Scientist: The surface our binder covers is a mostly helical patch of a DUF4180 domain-containing protein from Pseudoflavonifractor, mixing hydrophobic and charged side chains.

The target sequence is: MFETVTKNGRVLALIPADRTIPDGDAALELAVSARYETDSARLVISKECFPPEFFWLSTGLAGEILQKWTNYGFRAAIFGDFSAYTEVSKSLRDFIYECNRGTAVFFVPTRQEAEERLSQV

The starting minibinder, 64 residues long, is: MSEKEIFREVLYFVMRIRKEIREEGLSEEEAEKELREEFGDKLSDEDFRKALKIFRKLFRIFQQ

Folding the sequences together gives this model.
Amino acid sequence: MFETVTKNGRVLALIPADRTIPDGDAALELAVSARYETDSARLVISKECFPPEFFWLSTGLAGEILQKWTNYGFRAAIFGDFSAYTEVSKSLRDFIYECNRGTAVFFVPTRQEAEERLSQV
Amino acid sequence: MSEKEIFREVLYFVMRIRKEIREEGLSEEEAEKELREEFGDKLSDEDFRKALKIFRKLFRIFQQ
Repeated sequence: MFETVTKNGRVLALIPADRTIPDGDAALELAVSARYETDSARLVISKECFPPEFFWLSTGLAGEILQKWTNYGFRAAIFGDFSAYTEVSKSLRDFIYECNRGTAVFFVPTRQEAEERLSQV
Repeated sequence: MSEKEIFREVLYFVMRIRKEIREEGLSEEEAEKELREEFGDKLSDEDFRKALKIFRKLFRIFQQ
């Protein structure tokens, strides 16, 4: 079951932090399940749902997962402390910066910021 | 079958054909025929009605 928050007239689906997203098919299954239950394509997700490989861009996992979501019209805000990854990876810092300049996927420090950013697009 | 079990089976069915839906123009009516062929003899009439309701909503999500 997915809880919701409504902010700025937009329903946001809150993904439980204990869900695991190991690949693109799991990402799509989760997103569609949330949309079916909540009528929202706006996903608020803890970074804890992703394996570490997601944050190692050379694995291709971030591209695989985020492409599945964007291809099917989902938006996501991923929240948490990314510093352990961004301190050692310029490519991840650059990737997050570019995502945050767009409207489809956000990486932000807190759930409150995730909800705010996702509600504005 | 429980409603949760029916949901998961129908979701996996729609996921298997998602490219036909999105990229090859498979209609809802055509996909519904495939749903009946796969599940029609395996589910009670009541459970199939639930599967069909779930299928229609999921089909439209994947069509977009």

Colleague: The binder lays helices 1 and 3 against the target's Asp25 to Asp39 stretch, and also reaches its Asn71 and Tyr72. All structures and binding effects here are computed predictions, not experimental findings. Each mutant is built on and compared with the best design so far, the reference.

Scientist: Take R22K/F62Y. Binder Arg22, on helix 1, hydrogen-bonds to the target's Asn71 backbone and touches Tyr72. Binder Phe62, on helix 3, meets target Leu28, Val32 and Tyr72. Claim: this mutant is a better predicted binder than the reference. Agree or disagree?

Colleague: Disagree; it is predicted to bind far worse. Both new residues keep those contacts, though binder Leu11 leaves target Val32. That hardly explains so large a drop.

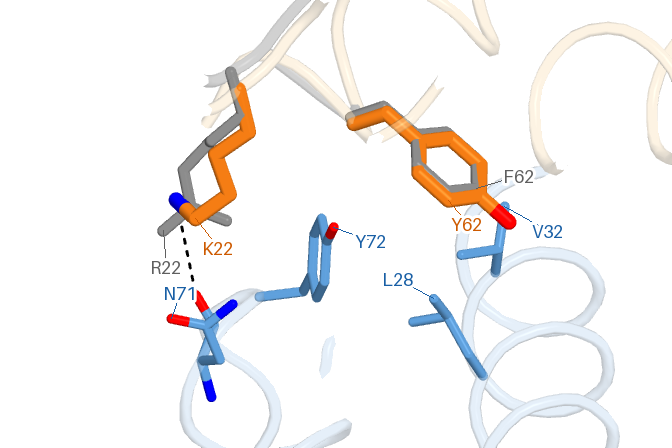
R22K/F62Y beside target Leu28, Val32, Asn71 and Tyr72, with old side chains gray, new ones orange and target residues blue. Throughout, dashed lines are the polar contacts of just the one model drawn; some don't hold up in repeat predictions, and the text doesn't count them.

Scientist: R22M/K57I replaces Arg22 and helix 3's Lys57, which rests on target Tyr36, hydrogen-bonds to its backbone and forms a salt bridge with Asp39. Is it predicted to bind less or more avidly than the reference?

Colleague: Far less avidly. Met22 and Ile57 still touch target Tyr72 and Tyr36, respectively, but neither side chain can donate a hydrogen bond or pair with a charge. Losing those polar links probably hurts.

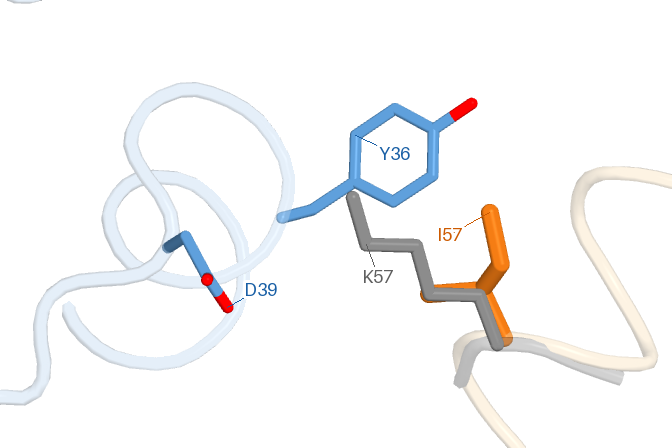
K57I beside target Tyr36 and Asp39.

Scientist: In R18N/I54L, the old Arg18 on helix 1 pairs with target Asp25, touches Leu28 and sits near the like-charged Lys68. Binder Ile54, on helix 3, leans on target Tyr36. Quick question: does predicted binding improve?

Colleague: No, it gets much worse. The mutant has no reliable modelled placement, so contacts cannot tell us which swap matters.

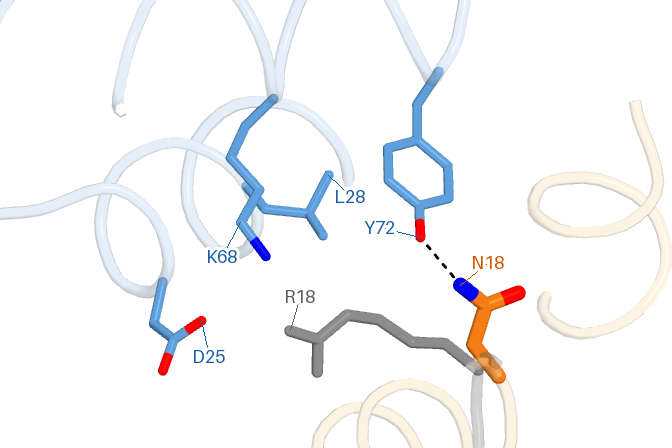
R18N with target Asp25, Leu28, Lys68 and Tyr72.

Scientist: R18E/I61V reverses Arg18's charge and shortens helix 3's Ile61, which nestles against target Val32, Arg35 and Tyr36. Is it expected to hold on as well as before?

Colleague: No, far less well. Glu18 pairs with target Lys68 and hydrogen-bonds to Tyr72, but Val61 only grazes target Arg35 and Tyr72. Binder Lys57 loses its polar links, and binder Leu58 leaves target Tyr36. A loosened helix 3 seems to outweigh the new salt bridge.

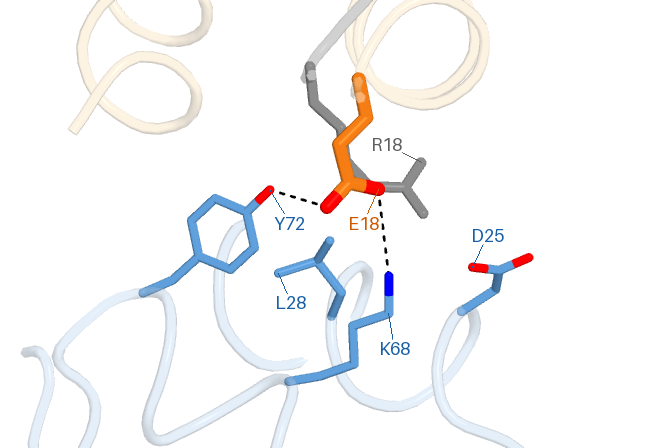
R18E with target Asp25, Leu28, Lys68 and Tyr72.

Scientist: F7L/R8E alters helix 1, where Phe7 lies against target Ser33 and Tyr36, and Arg8 has no lasting target contact. Up, down or flat for predicted binding?

Colleague: Sharply down, with no dependable bound arrangement. Losing the aromatic ring could be responsible, but so could the charge reversal.

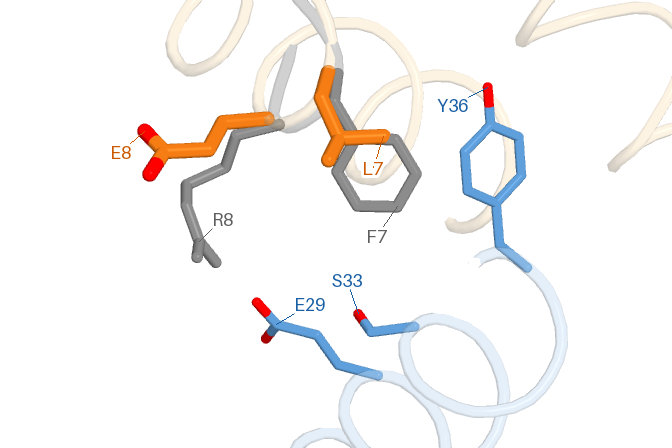
F7L/R8E laid onto the reference's pose, near target Glu29, Ser33 and Tyr36.

Scientist: K57H/Q64L changes Lys57, the partner of target Tyr36 and Asp39, and the binder's terminal Gln64, which hydrogen-bonds to target Arg35. Suppose I claim better predicted binding. Do you agree?

Colleague: I disagree; it comes out far worse. His57 touches Tyr36 without lysine's polar links, and Leu64 merely brushes target Arg35 and Asn71. Binder Ile54 and Leu58 also lose Tyr36, suggesting that helix 3 sits less snugly.

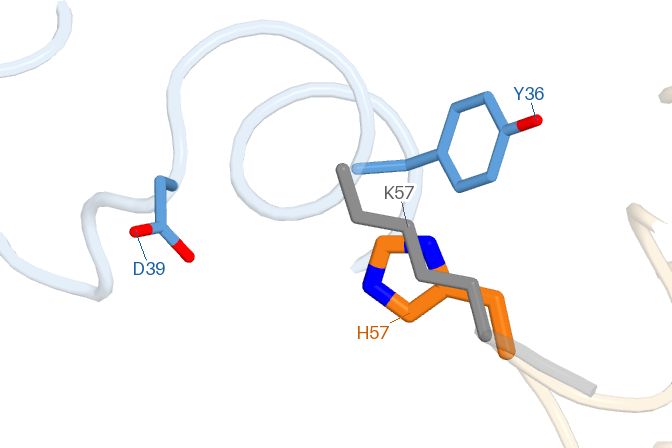
K57H beside target Tyr36 and Asp39.

Scientist: R18A/R22H replaces both Arg18, by target Asp25, Leu28 and Lys68, and Arg22, by target Asn71 and Tyr72. Should we expect it to bind less or more avidly?

Colleague: More avidly, by prediction, and it becomes the reference. Ala18 rests on Tyr72, while His22 keeps the Asn71 backbone bond and the Tyr72 contact. Relieving repulsion from Lys68 may offset the lost Asp25 salt bridge, though neither swap can be credited alone.

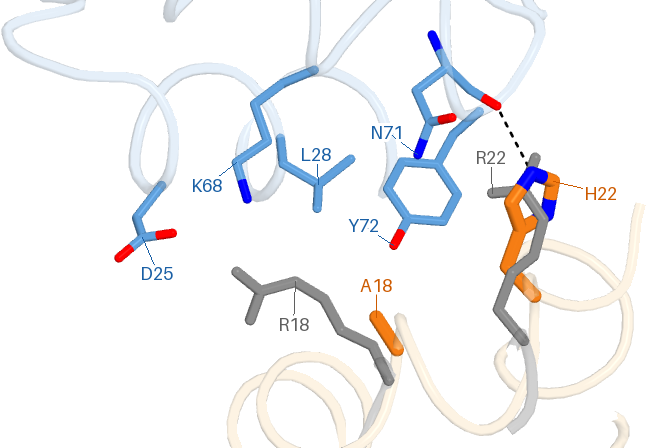
R18A/R22H with target Asp25, Leu28, Lys68, Asn71 and Tyr72.

Scientist: Consider A18S/K19P on helix 1. Ala18 rests on target Tyr72, which binder Lys19 only skims. Does this make the modelled binding better?

Colleague: No, it makes it worse. Ser18 adds a hydrogen bond to Tyr72, and Pro19 has no persistent target contact. Proline lacks the backbone hydrogen that a helix relies on, so it may disturb helix 1.

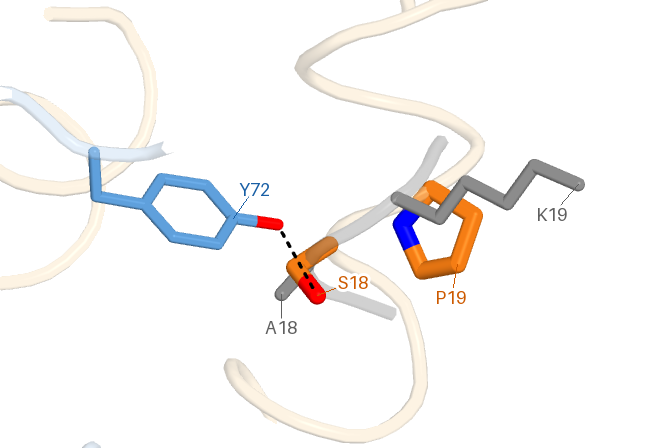
A18S/K19P beside target Tyr72.

Scientist: In M15N/L58M, helix 1's Met15 starts out spanning target Asp25, Leu28 and Glu29, and helix 3's Leu58 touches target Tyr36. Is the predicted hold as good as before?

Colleague: No, it is much weaker, and no trustworthy pose emerges. Short, polar asparagine may be unable to cover the surface that methionine does, although the other swap could contribute.

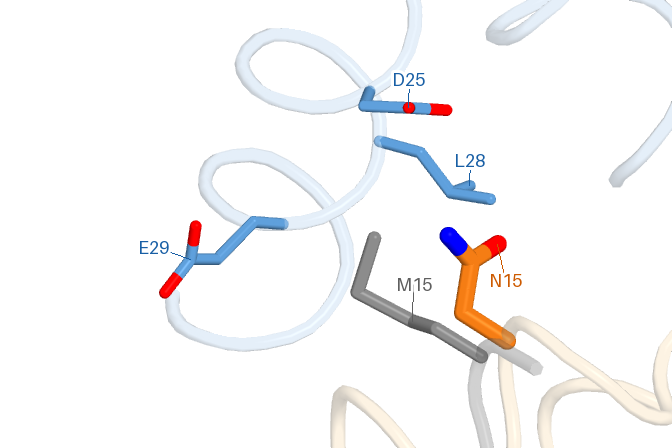
M15N with target Asp25, Leu28 and Glu29.

Scientist: I54V/K57L changes Ile54 and Lys57, both against target Tyr36, with the lysine also bonded to its backbone and to Asp39. Is computed binding up, down or flat?

Colleague: Far down. Val54 and Leu57 still touch Tyr36, but the polar links vanish, and binder Leu58 and Ile61 lose that ring. Lysine may help position this whole stretch of helix.

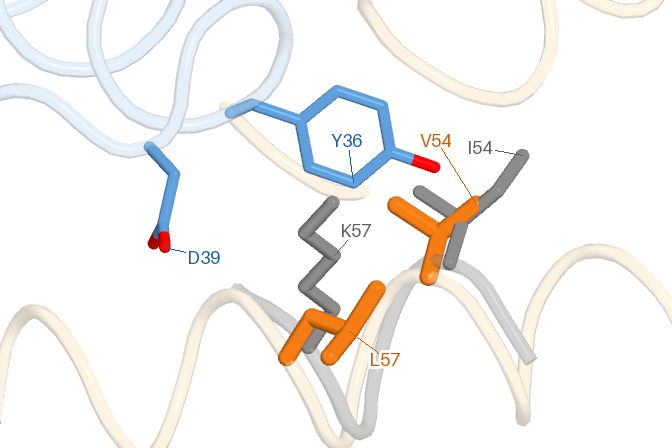
I54V/K57L beside target Tyr36 and Asp39.

Scientist: L11R/H22T replaces helix 1's Leu11, against target Val32, and His22, against target Asn71 and Tyr72. Claim: its predicted binding beats the reference. Agree or disagree?

Colleague: Disagree; it falls far short. Arg11 gains a salt bridge to target Glu29 and a hydrogen bond to Ser33, while Thr22 keeps Tyr72 but loses the Asn71 bond. Binder Tyr12, Met15 and Ile61 all lose some packing, so the new polar contacts apparently fail to repay a poorer fit.

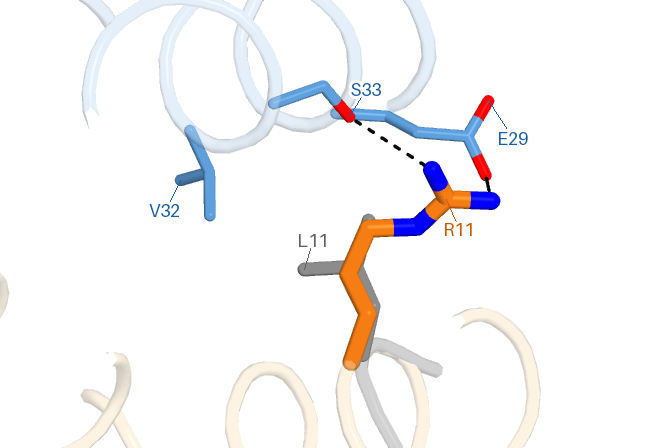
L11R with target Glu29, Val32 and Ser33.

Scientist: M15N/L58Y changes Met15, lying across target Asp25, Leu28 and Glu29, and puts a ring in place of Leu58, beside target Tyr36. Is the modelled binding less or more avid?

Colleague: Much less avid, with no convincing placement. Both mutants carrying M15N fare this way, which casts suspicion on it, but both also replace Leu58.

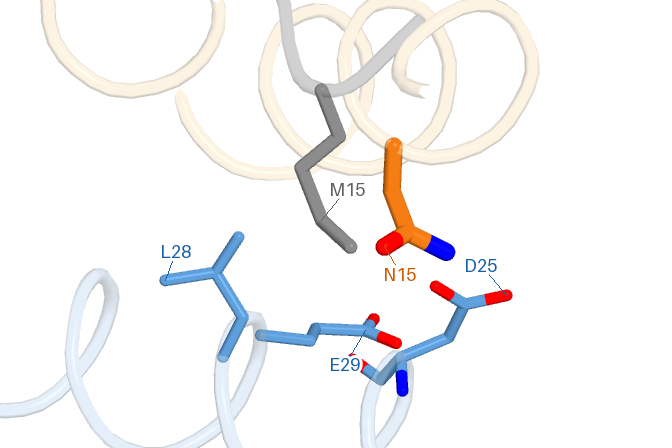
M15N near target Asp25, Leu28 and Glu29.

Scientist: F7H/L11I swaps Phe7, against target Ser33 and Tyr36, and Leu11, against target Val32. Quickly, does predicted binding go up?

Colleague: No, it drops steeply, and the pose is too uncertain to read contacts from. Histidine is more polar than phenylalanine, and isoleucine branches closer to the backbone than leucine. Either might spoil the fit.

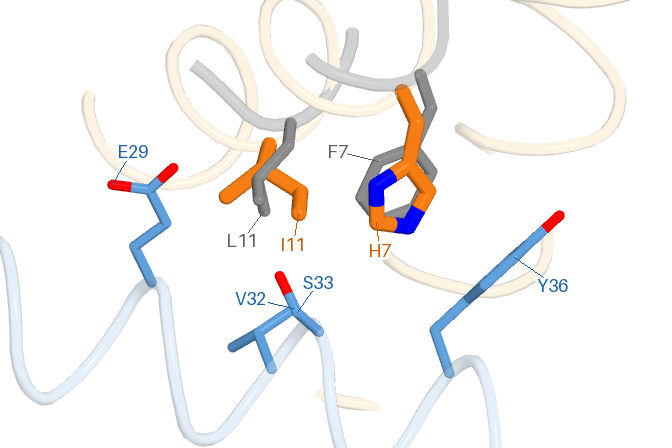
F7H/L11I with target Glu29, Val32, Ser33 and Tyr36.

Scientist: F7Y/L11R changes the same pair, facing target Ser33, Tyr36 and Val32. Is this mutant predicted to hold on as well as the reference?

Colleague: No, far less well. Tyr7 stays on Tyr36, and Arg11 again bonds to target Glu29 and Ser33. Binder Tyr12 loses Glu29, and binder Met15 loses target Asp25. Both Arg11 mutants disturb these neighbours, hinting that arginine crowds them.

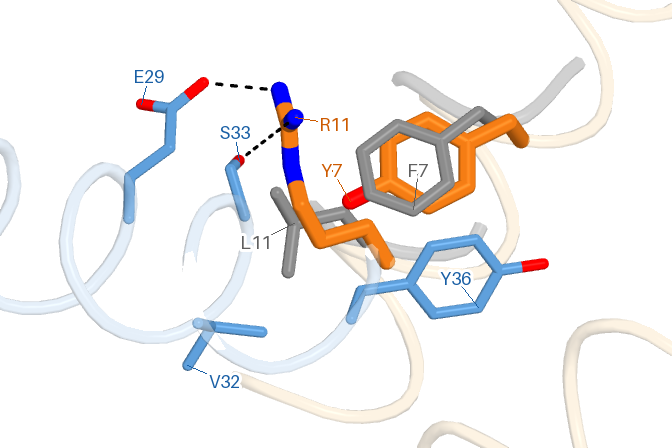
F7Y/L11R with target Glu29, Val32, Ser33 and Tyr36.

Scientist: F7Y/Y12K adds a hydroxyl to Phe7, by target Ser33 and Tyr36, and replaces helix 1's Tyr12, which touches and hydrogen-bonds to target Glu29. Predicted binding: up, down or flat?

Colleague: Up, making this the new reference. Tyr7 keeps Tyr36 and hydrogen-bonds to Ser33. Lys12 makes no stable target contact, and binder Leu11 leaves target Val32. The added bond may help, and it is absent in F7Y/L11R, where Arg11 takes Ser33. Still, Y12K could share the credit.

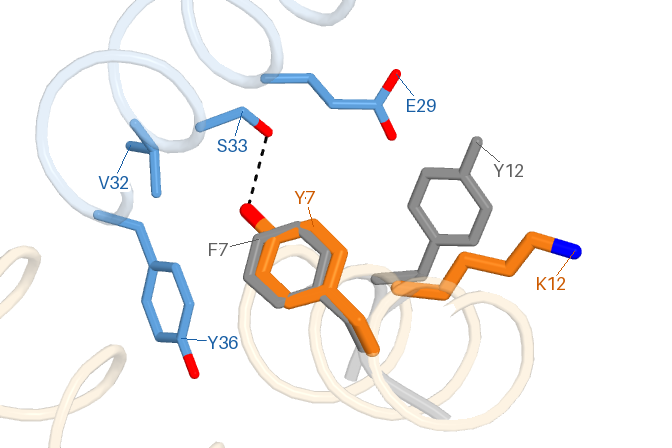
F7Y/Y12K with target Glu29, Val32, Ser33 and Tyr36.

Scientist: I54F/I61Y puts rings on helix 3, where Ile54 touches target Tyr36 and Ile61 meets target Val32, Arg35 and Tyr36. Would you agree that it is a better predicted binder?

Colleague: I would disagree; it is far worse, with no well-defined pose. The rings may be too bulky to fit around Tyr36, but there are no reliable contacts to confirm that.

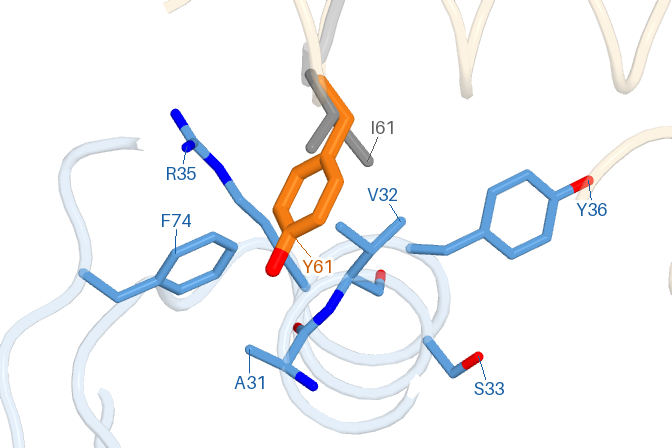
I61Y laid onto the reference's pose, near target Val32, Arg35, Tyr36 and Phe74.

Scientist: Y7L/K19R replaces Tyr7, bonded to target Ser33 and resting on Tyr36, and Lys19, which skims target Tyr72. Is it expected to bind less or more avidly?

Colleague: Far less avidly. Leu7 touches Tyr36 but cannot bond to Ser33, and Arg19 still only skims Tyr72. Binder Lys57 regains a salt bridge to target Asp39 that the current reference lacks, yet that does not compensate. Losing tyrosine's ring and hydroxyl is the likelier cause.

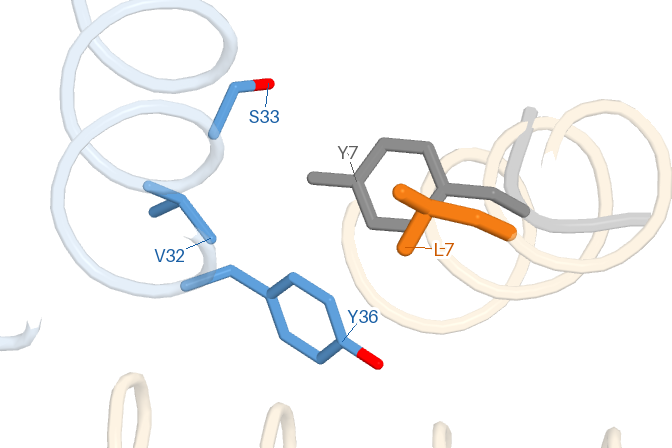
Y7L with target Val32, Ser33 and Tyr36.

Scientist: V14G/R16Q changes Val14 and Arg16 on helix 1, neither in steady contact with the target. Does it make predicted binding better?

Colleague: Yes, it goes up, and this mutant becomes the reference. Gly14 and Gln16 make no steady target contact either, and binder Phe62 loses target Leu28 and Tyr72. The contacts do not explain the gain.

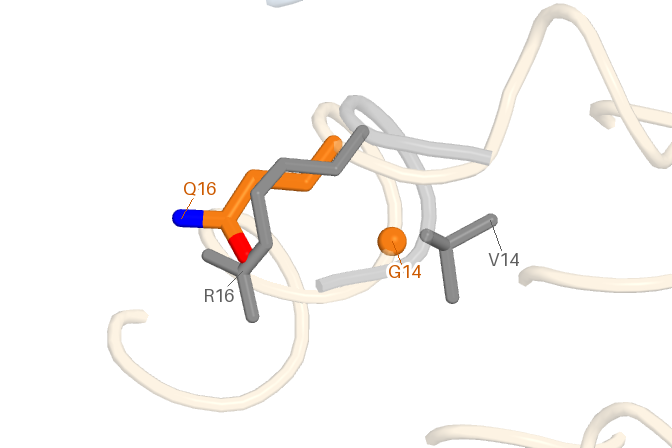
V14G/R16Q, with no target residue close enough to be drawn.

Scientist: Which design comes out best overall?

Colleague: The one carrying R18A/R22H, F7Y/Y12K and V14G/R16Q. It is predicted to bind far better than the starting design, with a confidently modelled interface.

Its sequence is: MSEKEIYREVLKFGMQIAKEIHEEGLSEEEAEKELREEFGDKLSDEDFRKALKIFRKLFRIFQQ

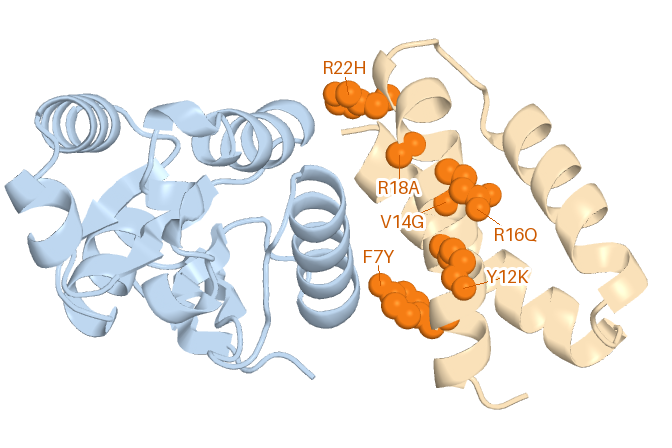
The whole final complex, with the target pale blue, the binder pale orange and side chains that differ from the start as orange spheres.

Scientist: So what does this target want from a binder?

Colleague: The swaps come in pairs, so preferences at single positions are inferences. On helix 1, the predictions favor an aromatic residue at 7 against target Tyr36, with tyrosine also able to reach Ser33. They favor keeping leucine at 11 and methionine at 15, together covering target Asp25, Leu28 and Glu29. Small, neutral alanine at 18 works alongside histidine at 22, which bonds to the target's Asn71 backbone and touches Tyr72.

On helix 3, they favor aliphatic Ile54, Leu58 and Ile61 around target Tyr36, with binder Phe62 on target Val32 and binder Gln64 by target Arg35. Position 57 appears to want lysine, whose hydrogen bond to the Tyr36 backbone persists in the best design even without the Asp39 salt bridge.

The predictions disfavor mutants with leucine or histidine at 7, arginine at 11, asparagine at 15, proline at 19, bulky rings at 54 and 61, or isoleucine, leucine or histidine at 57. They also argue against adding a salt bridge at the cost of the surrounding packing.